# Mutating a minibinder against a DUF5678 protein

The starting design is a 90-residue minibinder aimed at a DUF5678 domain-containing protein from a Chloroflexota bacterium.

Target: MLTVTLKPDMAEQINQMANSNQATAEDFVDSILRQHVRAFRREKIRAESNAFEEQKQSLLDQYRGEYVAVHEGKVIDHDPSLRALHLRVFAKLGHTPVLLKKVTDEPDRVLVFRSPKIVRNGA

Starting design: MELTDEEIQEMLNDDIDGAIEWVAKNPKAFKEFLERGNISVSLDDETHDLIVLLLDLFEGKGKLKPSKSLRKKIKKHPEAFAEIIKEFQQ

Computed backbone of the complex, before any changes:
């Protein structure tokens, strides 16, 4: 359990903002912290994805067709089964953001289909 | 609309009810997402339980043993889970 103490001026502002959103101070702070935690997780996974891409050829030589777990820029585990890898990494690191990615030649699905021009409508 | 792998991952972690409905409507896209693997370890226990269930289905395991909390989600999304089970068991 983590407990923090807010400085008085920040505590006053948090109370006012929570009241304006019809929430308790606890719920308001929890919501803000969750949003911030999600942003940190997103950035960490983006960094792990970059690290994966930087070493992709080496990974293809070693782990082609397997999933790898990338943490702090390094492959910390691998498995042919995504489920087995997920459970093992979760048992070791809990909810820590770790990228689990299959080592293949296939490109990622990124912003390729976000073009503002609507030449093909799939609907 | 189409989602990037990053957006799918974010939905799985941030909006479990939306993720269930999306997977039911987009099973092929989700299978392709799992084949690319751009998944991260889950933010909370409920999402973890969902991901484990979906991975059981994706990898062809024959038995589905959802947790108590996941069973509540199944009851709240009966049509979505019926579609997910149908699609992933084929």
């Amino acid at each position: 359990m983590l407990t923090v103490t807010l400085k008085p001026d920040m505590a006053e502002q948090i109370n006012q903002m929570a009241n304006s959103n019809q929430a308790t101070a606890e719920d308001f702070v929890d919501s803000i912290l969750r949003q911030h935690v999600r942003a940190f997780r997103r950035e960490k996974i983006r960094a792990e994805s970059n690290a994966f891409e930087e070493q992709k050829q080496s990974l293809l030589d070693q782990y082609r067709g397997e999933y790898v777990a990338v943490h702090e820029g390094k492959v910390i585990d691998h498995d042919p089964s995504l489920r087995a890898l997920h459970l093992r990494v979760f048992a070791k690191l809990g909810h820590t953001p770790v990228l689990l990615k299959k080592v293949t030649d296939e490109p990622d699905r990124v912003l390729v289909f976000r073009s503002p021009k609507i030449v093909r409508n799939g609907a | 609309m189409e989602l990037t792998d990053e957006e799918i991952q974010e939905m799985l972690n941030d909006d479990i009810d939306g993720a269930i409905e999306w997977v039911a409507k987009n099973p092929k896209a989700f299978k392709e997402f799992l084949e690319r693997g751009n998944i991260s370890v889950s933010l909370d226990d409920e999402t973890h339980d969902l991901i484990v269930l979906l991975l059981d289905l994706f990898e062809g395991k024959g038995k589905l043993k959802p947790s108590k909390s996941l069973r509540k989600k199944i009851k709240k999304h009966p049509e979505a889970f019926a579609e997910i089970i149908k699609e992933f068991q084929q």

The binder's strand pairs with the target's strand at Val98 and Leu100. Its first helix faces target Arg38, Arg42 and Arg46, and its fourth lies along target Ser81 to Phe90. All structures and binding outcomes here are computed, not measured.

Each mutant is compared with the parent, the best design so far. Mutated residues are the binder's, and the partners they touch are the target's.

## Glu59Asp

Q: Glu59, in the fourth helix, hydrogen-bonds to Ser81 and the backbone of Leu82 and Arg83. What does shortening it do?

A: The mutant is predicted to bind much worse, with no reliable placement on the target. Aspartate keeps the charge but probably lacks the reach.

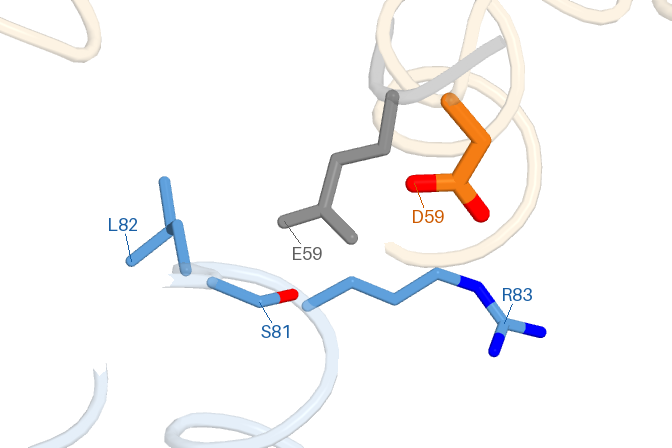
Glu59Asp near target Ser81, Leu82 and Arg83, with the old side chain gray, the new orange and target residues blue. Each close-up shows one of several predicted models, with close polar atoms joined by dashes; the discussion ignores those that don't recur across predictions.

## Asn13Phe + Ser42Gly + Lys61Gln

Q: Asn13 in the first helix grazes Arg41. In loops, Ser42's backbone bonds to His95 and Lys61 brushes Arg83. How does this trio fare?

A: It is predicted to strengthen binding and becomes the parent. Phe13 grazes Arg38, Gly42 keeps the backbone bond, and Gln61 rests against Arg83. Removing a positive charge near arginine may help, though no mutation is isolated.

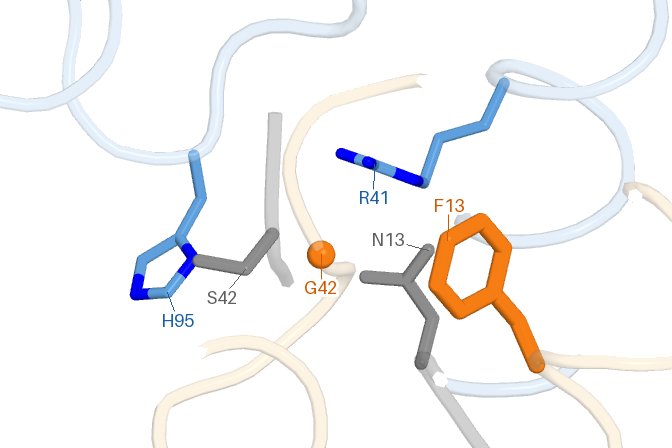
Ser42Gly and Asn13Phe with target Arg41 and His95.

## Val41Ile

Q: The strand's Val41 touches His86, Phe90 and His95, and its backbone bonds to Arg41. Does extra bulk matter?

A: Predicted binding is about the same, so the parent stays. Ile41 adds contact with Val89 and a backbone bond to Val98, without evident benefit.

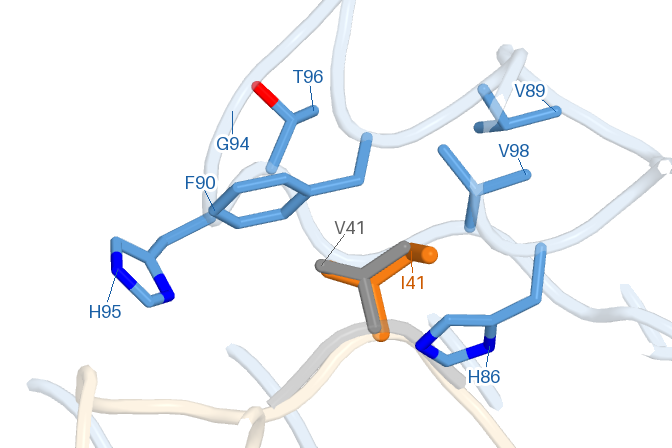
Val41Ile among target His86, Val89, Phe90, His95 and Val98.

## Ile8Trp

Q: Ile8, in the first helix, lies against Leu111 and Phe113. What happens with a large ring there?

A: The mutation is predicted to weaken binding. Trp8 keeps only Phe113, which binder Phe30 no longer touches. The ring may crowd this hydrophobic cluster.

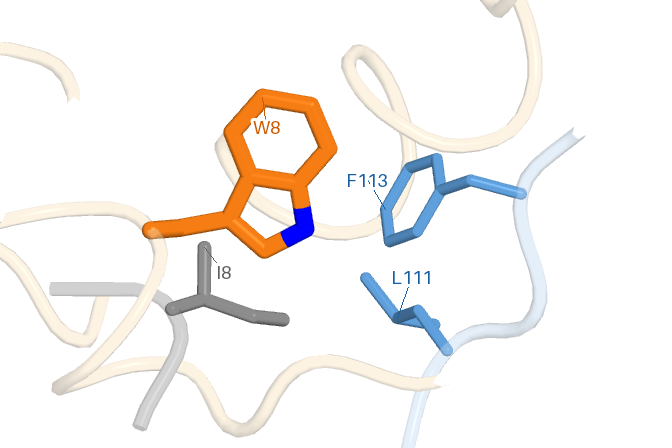
Ile8Trp beside target Leu111 and Phe113.

## Met11Leu + Ser40Glu + Leu43Met + Ile51Leu

Q: Met11 contacts Lys117, the strand's Ser40 touches Ile45, the loop's Leu43 meets Val37 and Arg38, and Ile51 lies against His86. What follows from changing all four?

A: This mutant is predicted to bind better and takes over as parent. The binder repositions: Glu40 forms a salt bridge with Arg41, Met43 also reaches Arg41, Leu51 keeps His86, and Leu11 has no lasting partner. The new charge pair plausibly contributes, but the credit cannot be divided.

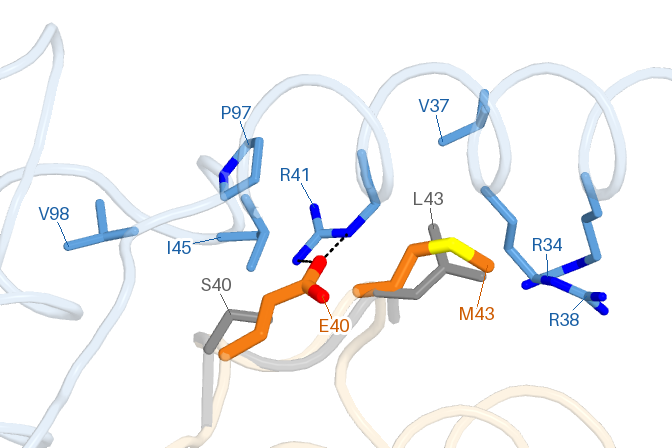
Leu43Met and Ser40Glu near target Val37, Arg38, Arg41 and Ile45.

## Glu59Val

Q: Glu59 still bonds to Ser81 and the neighboring backbone. How does a small hydrophobic residue compare?

A: Valine is predicted to weaken binding. It touches only Arg83, and its side chain cannot accept the hydrogen bonds, a likely cause.

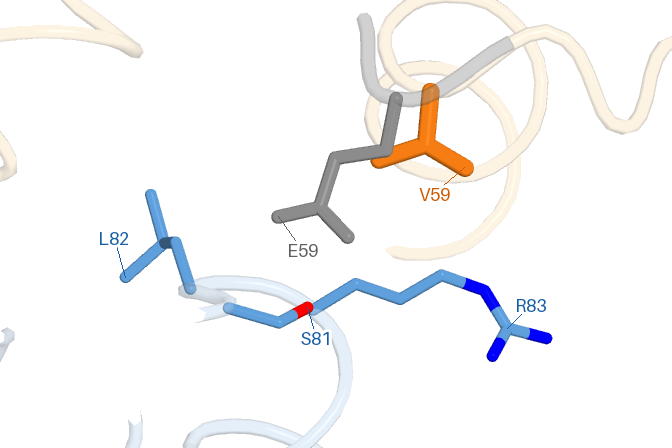
Glu59Val with target Ser81, Leu82 and Arg83.

## Glu59Met

Q: What about a long, uncharged side chain at that same Ser81 site?

A: This mutant is also predicted to bind worse. Met59 touches Leu82 but makes none of glutamate's hydrogen bonds. The site seems to need length and a polar tip together.

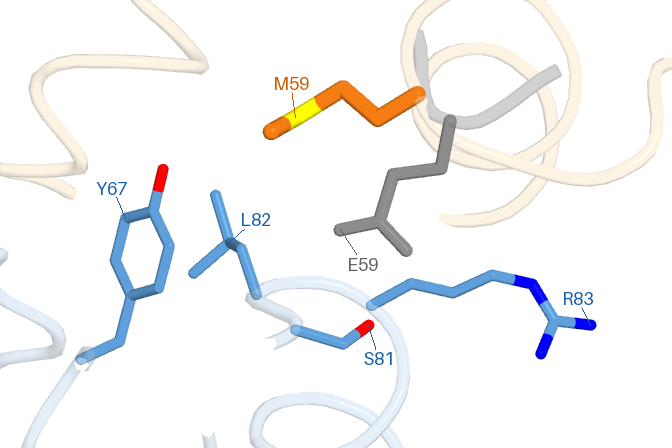
Glu59Met near target Tyr67, Ser81, Leu82 and Arg83.

## Leu55His

Q: Leu55, in the fourth helix, nestles against Leu82, Arg83 and His86. What does a polar ring do here?

A: It is predicted to weaken binding greatly. His55 keeps those neighbors and even hydrogen-bonds to His86. That bond probably cannot repay the cost of burying a polar group where leucine fitted.

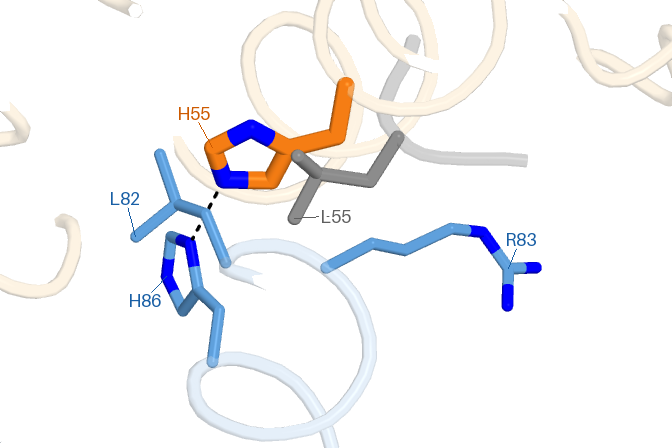
Leu55His against target Leu82, Arg83 and His86.

## Asn38Tyr + Met43Phe + Val52Tyr + Phe58Asp

Q: Asn38, just before the strand, hydrogen-bonds to Lys101. Met43 touches Val37, Arg38 and Arg41, Val52 meets Leu87, and Phe58 grazes Tyr67. What is the combined effect?

A: The mutant is predicted to bind much worse. Tyr38 trades the Lys101 bond for contact with Ile45, Phe43 adds Arg34, Tyr52 bonds to Arg83, and Asp58 has no stable partner. The lost bond or the added bulk could be responsible.

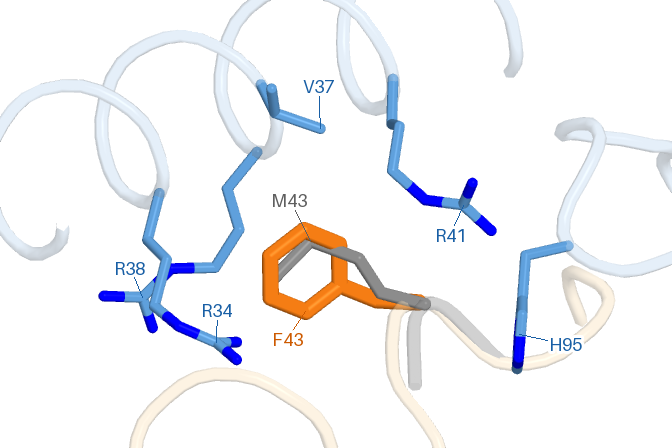
Met43Phe beside target Arg34, Val37, Arg38 and Arg41.

## Arg36Tyr + Glu40Arg + Glu59Asp

Q: Arg36 pairs its backbone with Lys102, Glu40 bridges to Arg41, and Glu59 holds the Ser81 site. How do these replacements fare?

A: They are predicted to weaken binding sharply. The binder shifts, Tyr36 meets Arg109, Arg40 loses the salt bridge, and Asp59 only skims Ser81 and Arg83. Glu59Asp was very damaging alone and may suffice, though Arg41 could also repel Arg40.

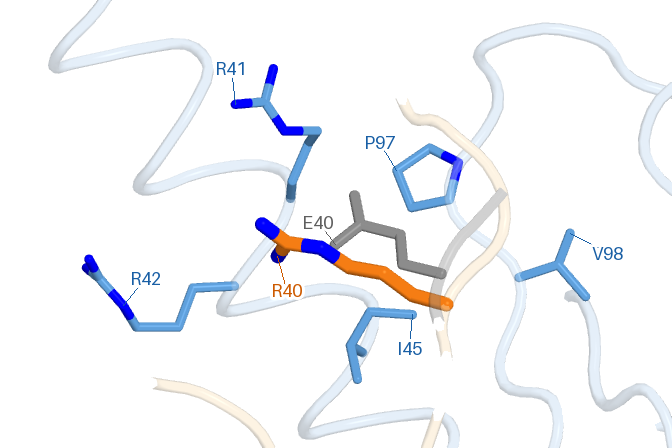
Glu40Arg near target Arg41, Arg42 and Ile45.

## Val41Ser

Q: Val41 now touches Leu100 and makes backbone bonds to Arg41 and Val98. What does a small polar residue do?

A: Serine is predicted to strengthen binding, making this the new parent. Ser41 keeps Val98 and Leu100 and hydrogen-bonds to His86, while binder Met43 moves toward His86 too. Since isoleucine made no real difference, a well-placed hydroxyl seems more useful than bulk.

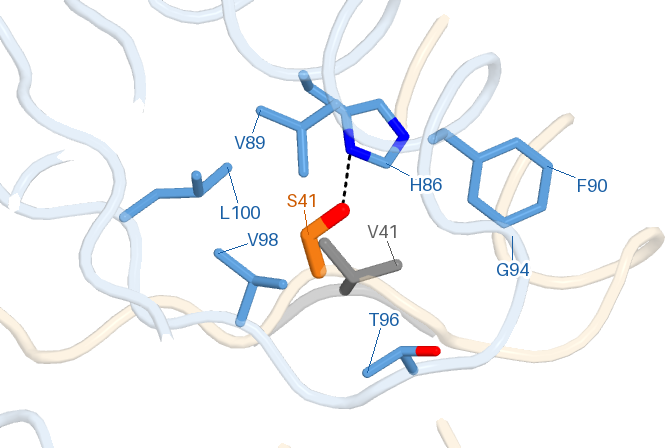
Val41Ser with target His86, Phe90, Val98 and Leu100.

## Phe13Gln

Q: Phe13 now lies against Arg38 and Arg41. How much does its ring matter?

A: Predicted binding is essentially unchanged, and the parent is kept. Gln13 only brushes Arg41, suggesting that the ring's contacts contribute little.

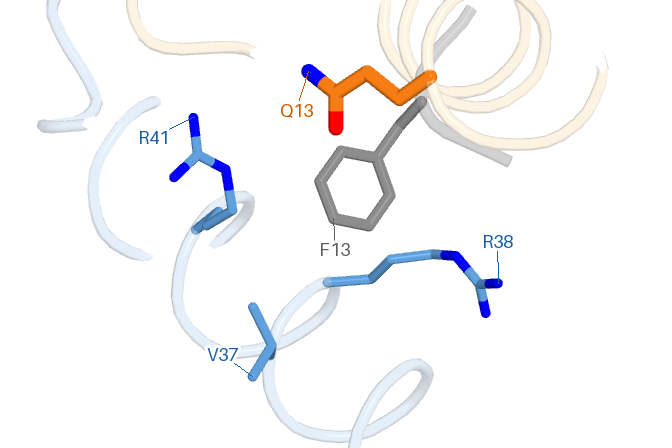
Phe13Gln near target Val37, Arg38 and Arg41.

## Glu10Gln + Glu35Gln + Phe58Ala

Q: Glu10 and Glu35 form salt bridges with Arg42 and Lys102 respectively, and Phe58 grazes Tyr67. What if the charges and the ring go?

A: The mutant is predicted to bind worse, and it sits differently. Gln35 hydrogen-bonds to Lys102 and Glu106, while Gln10 and Ala58 lack lasting partners. Weaker attraction to the basic surface is one possible cause.

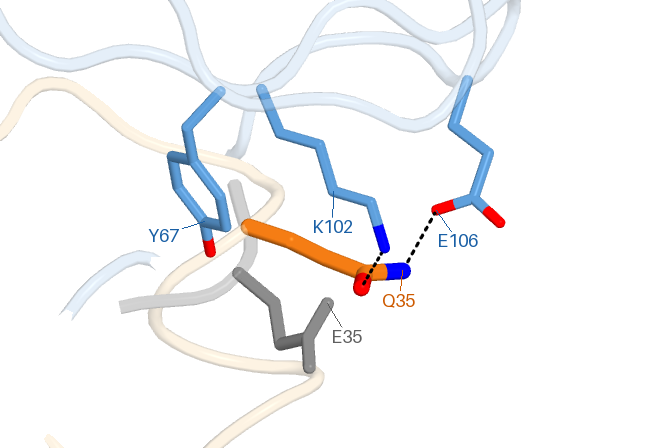
Glu35Gln with target Tyr67, Lys102 and Glu106.

## Arg36Asn + Ile39Arg + Ser41Gly + Gly42Asp

Q: Arg36 bonds to Pro107's backbone and Gly42's backbone to Arg41. In the strand, Ile39 touches Leu82 and pairs with Leu100, while Ser41 bonds to His86 and Val98. What does rewriting this stretch do?

A: It is predicted to weaken binding severely. Arg39 meets Ile45 instead, Asn36 and Gly41 make only glancing contacts, and Asp42's backbone bonds to His95. Lost strand pairing is a likely cause, though no single mutation can be blamed.

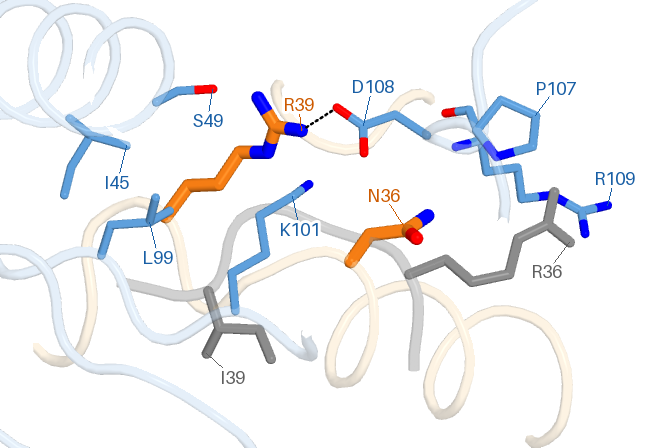
Ile39Arg and Arg36Asn near target Ile45, Lys101, Pro107 and Arg109.

## Glu7Arg + Asp14Glu + Glu32Tyr + Glu59Val

Q: In the first helix, Glu7 bridges to Arg114 and Asp14 to Arg38. Glu32 skims Arg109, and Glu59 occupies the Ser81 site. How does this set compare?

A: It is predicted to bind far worse. Tyr32 gains Leu111 and a bond to Arg109's backbone, but Glu14 merely grazes Arg38, and Arg7 and Val59 have no stable contacts. Lost salt bridges probably compound the harm Glu59Val did alone.

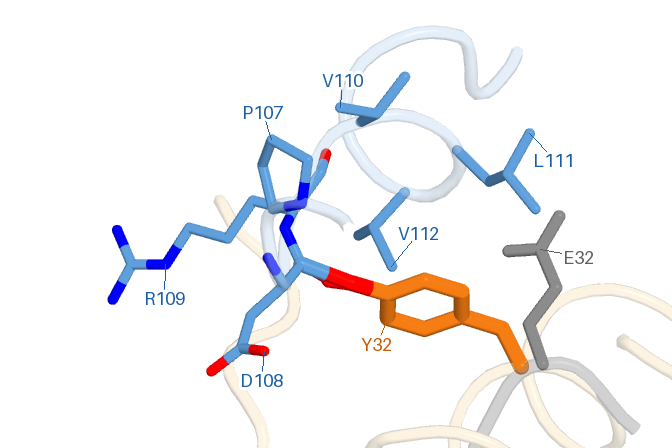
Glu32Tyr beside target Arg109 and Leu111.

## Glu10Asp + Asp14Leu + Leu34Ile

Q: Glu10 bridges to Arg42 and Asp14 to Arg38. Leu34 touches Leu82, and its backbone bonds to Tyr67. What do these swaps bring?

A: The mutant is predicted to bind worse. Asp10 bridges to both arginines, Leu14 lies against Arg34, Gln35 and Arg38, and Ile34 keeps leucine's contacts. Binder Leu3 and Asp5 let go of Arg109, but the local contacts offer no clear explanation.

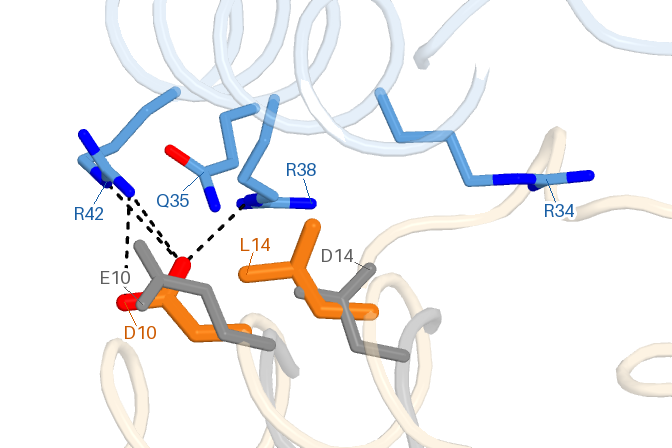
Asp14Leu and Glu10Asp with target Arg34, Gln35, Arg38 and Arg42.

## The best design and what the target wants

The best design is the Val41Ser mutant, which also carries Asn13Phe + Ser42Gly + Lys61Gln and Met11Leu + Ser40Glu + Leu43Met + Ile51Leu. It is predicted to bind far better than the start, with a confidently modelled interface.

Final design: MELTDEEIQELLFDDIDGAIEWVAKNPKAFKEFLERGNIESGMDDETHDLLVLLLDLFEGQGKLKPSKSLRKKIKKHPEAFAEIIKEFQQ

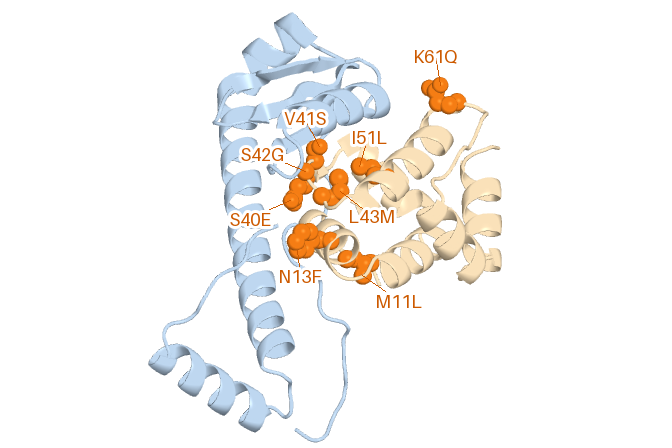
The final complex, with the target pale blue, the binder pale orange and side chains that differ from the start as orange spheres.

The predictions favor glutamate at binder position 59 for the target's Ser81 site, hydrophobic leucine at 55 against target Leu82, and serine at 41 to bond with target His86. Isoleucine is preferred to tryptophan at binder position 8, while 13 accepts phenylalanine or glutamine.

Less directly, the combined mutants favor keeping binder Asn38 and Ile39, with the strand paired to target Val98 and Leu100. They also favor acids at binder positions 7, 10, 14, 35 and 40, facing the target's arginines and lysine.

The predictions argue against shortening or neutralizing binder Glu59, putting histidine at 55, disrupting the strand, or pointing positive charges at this basic surface.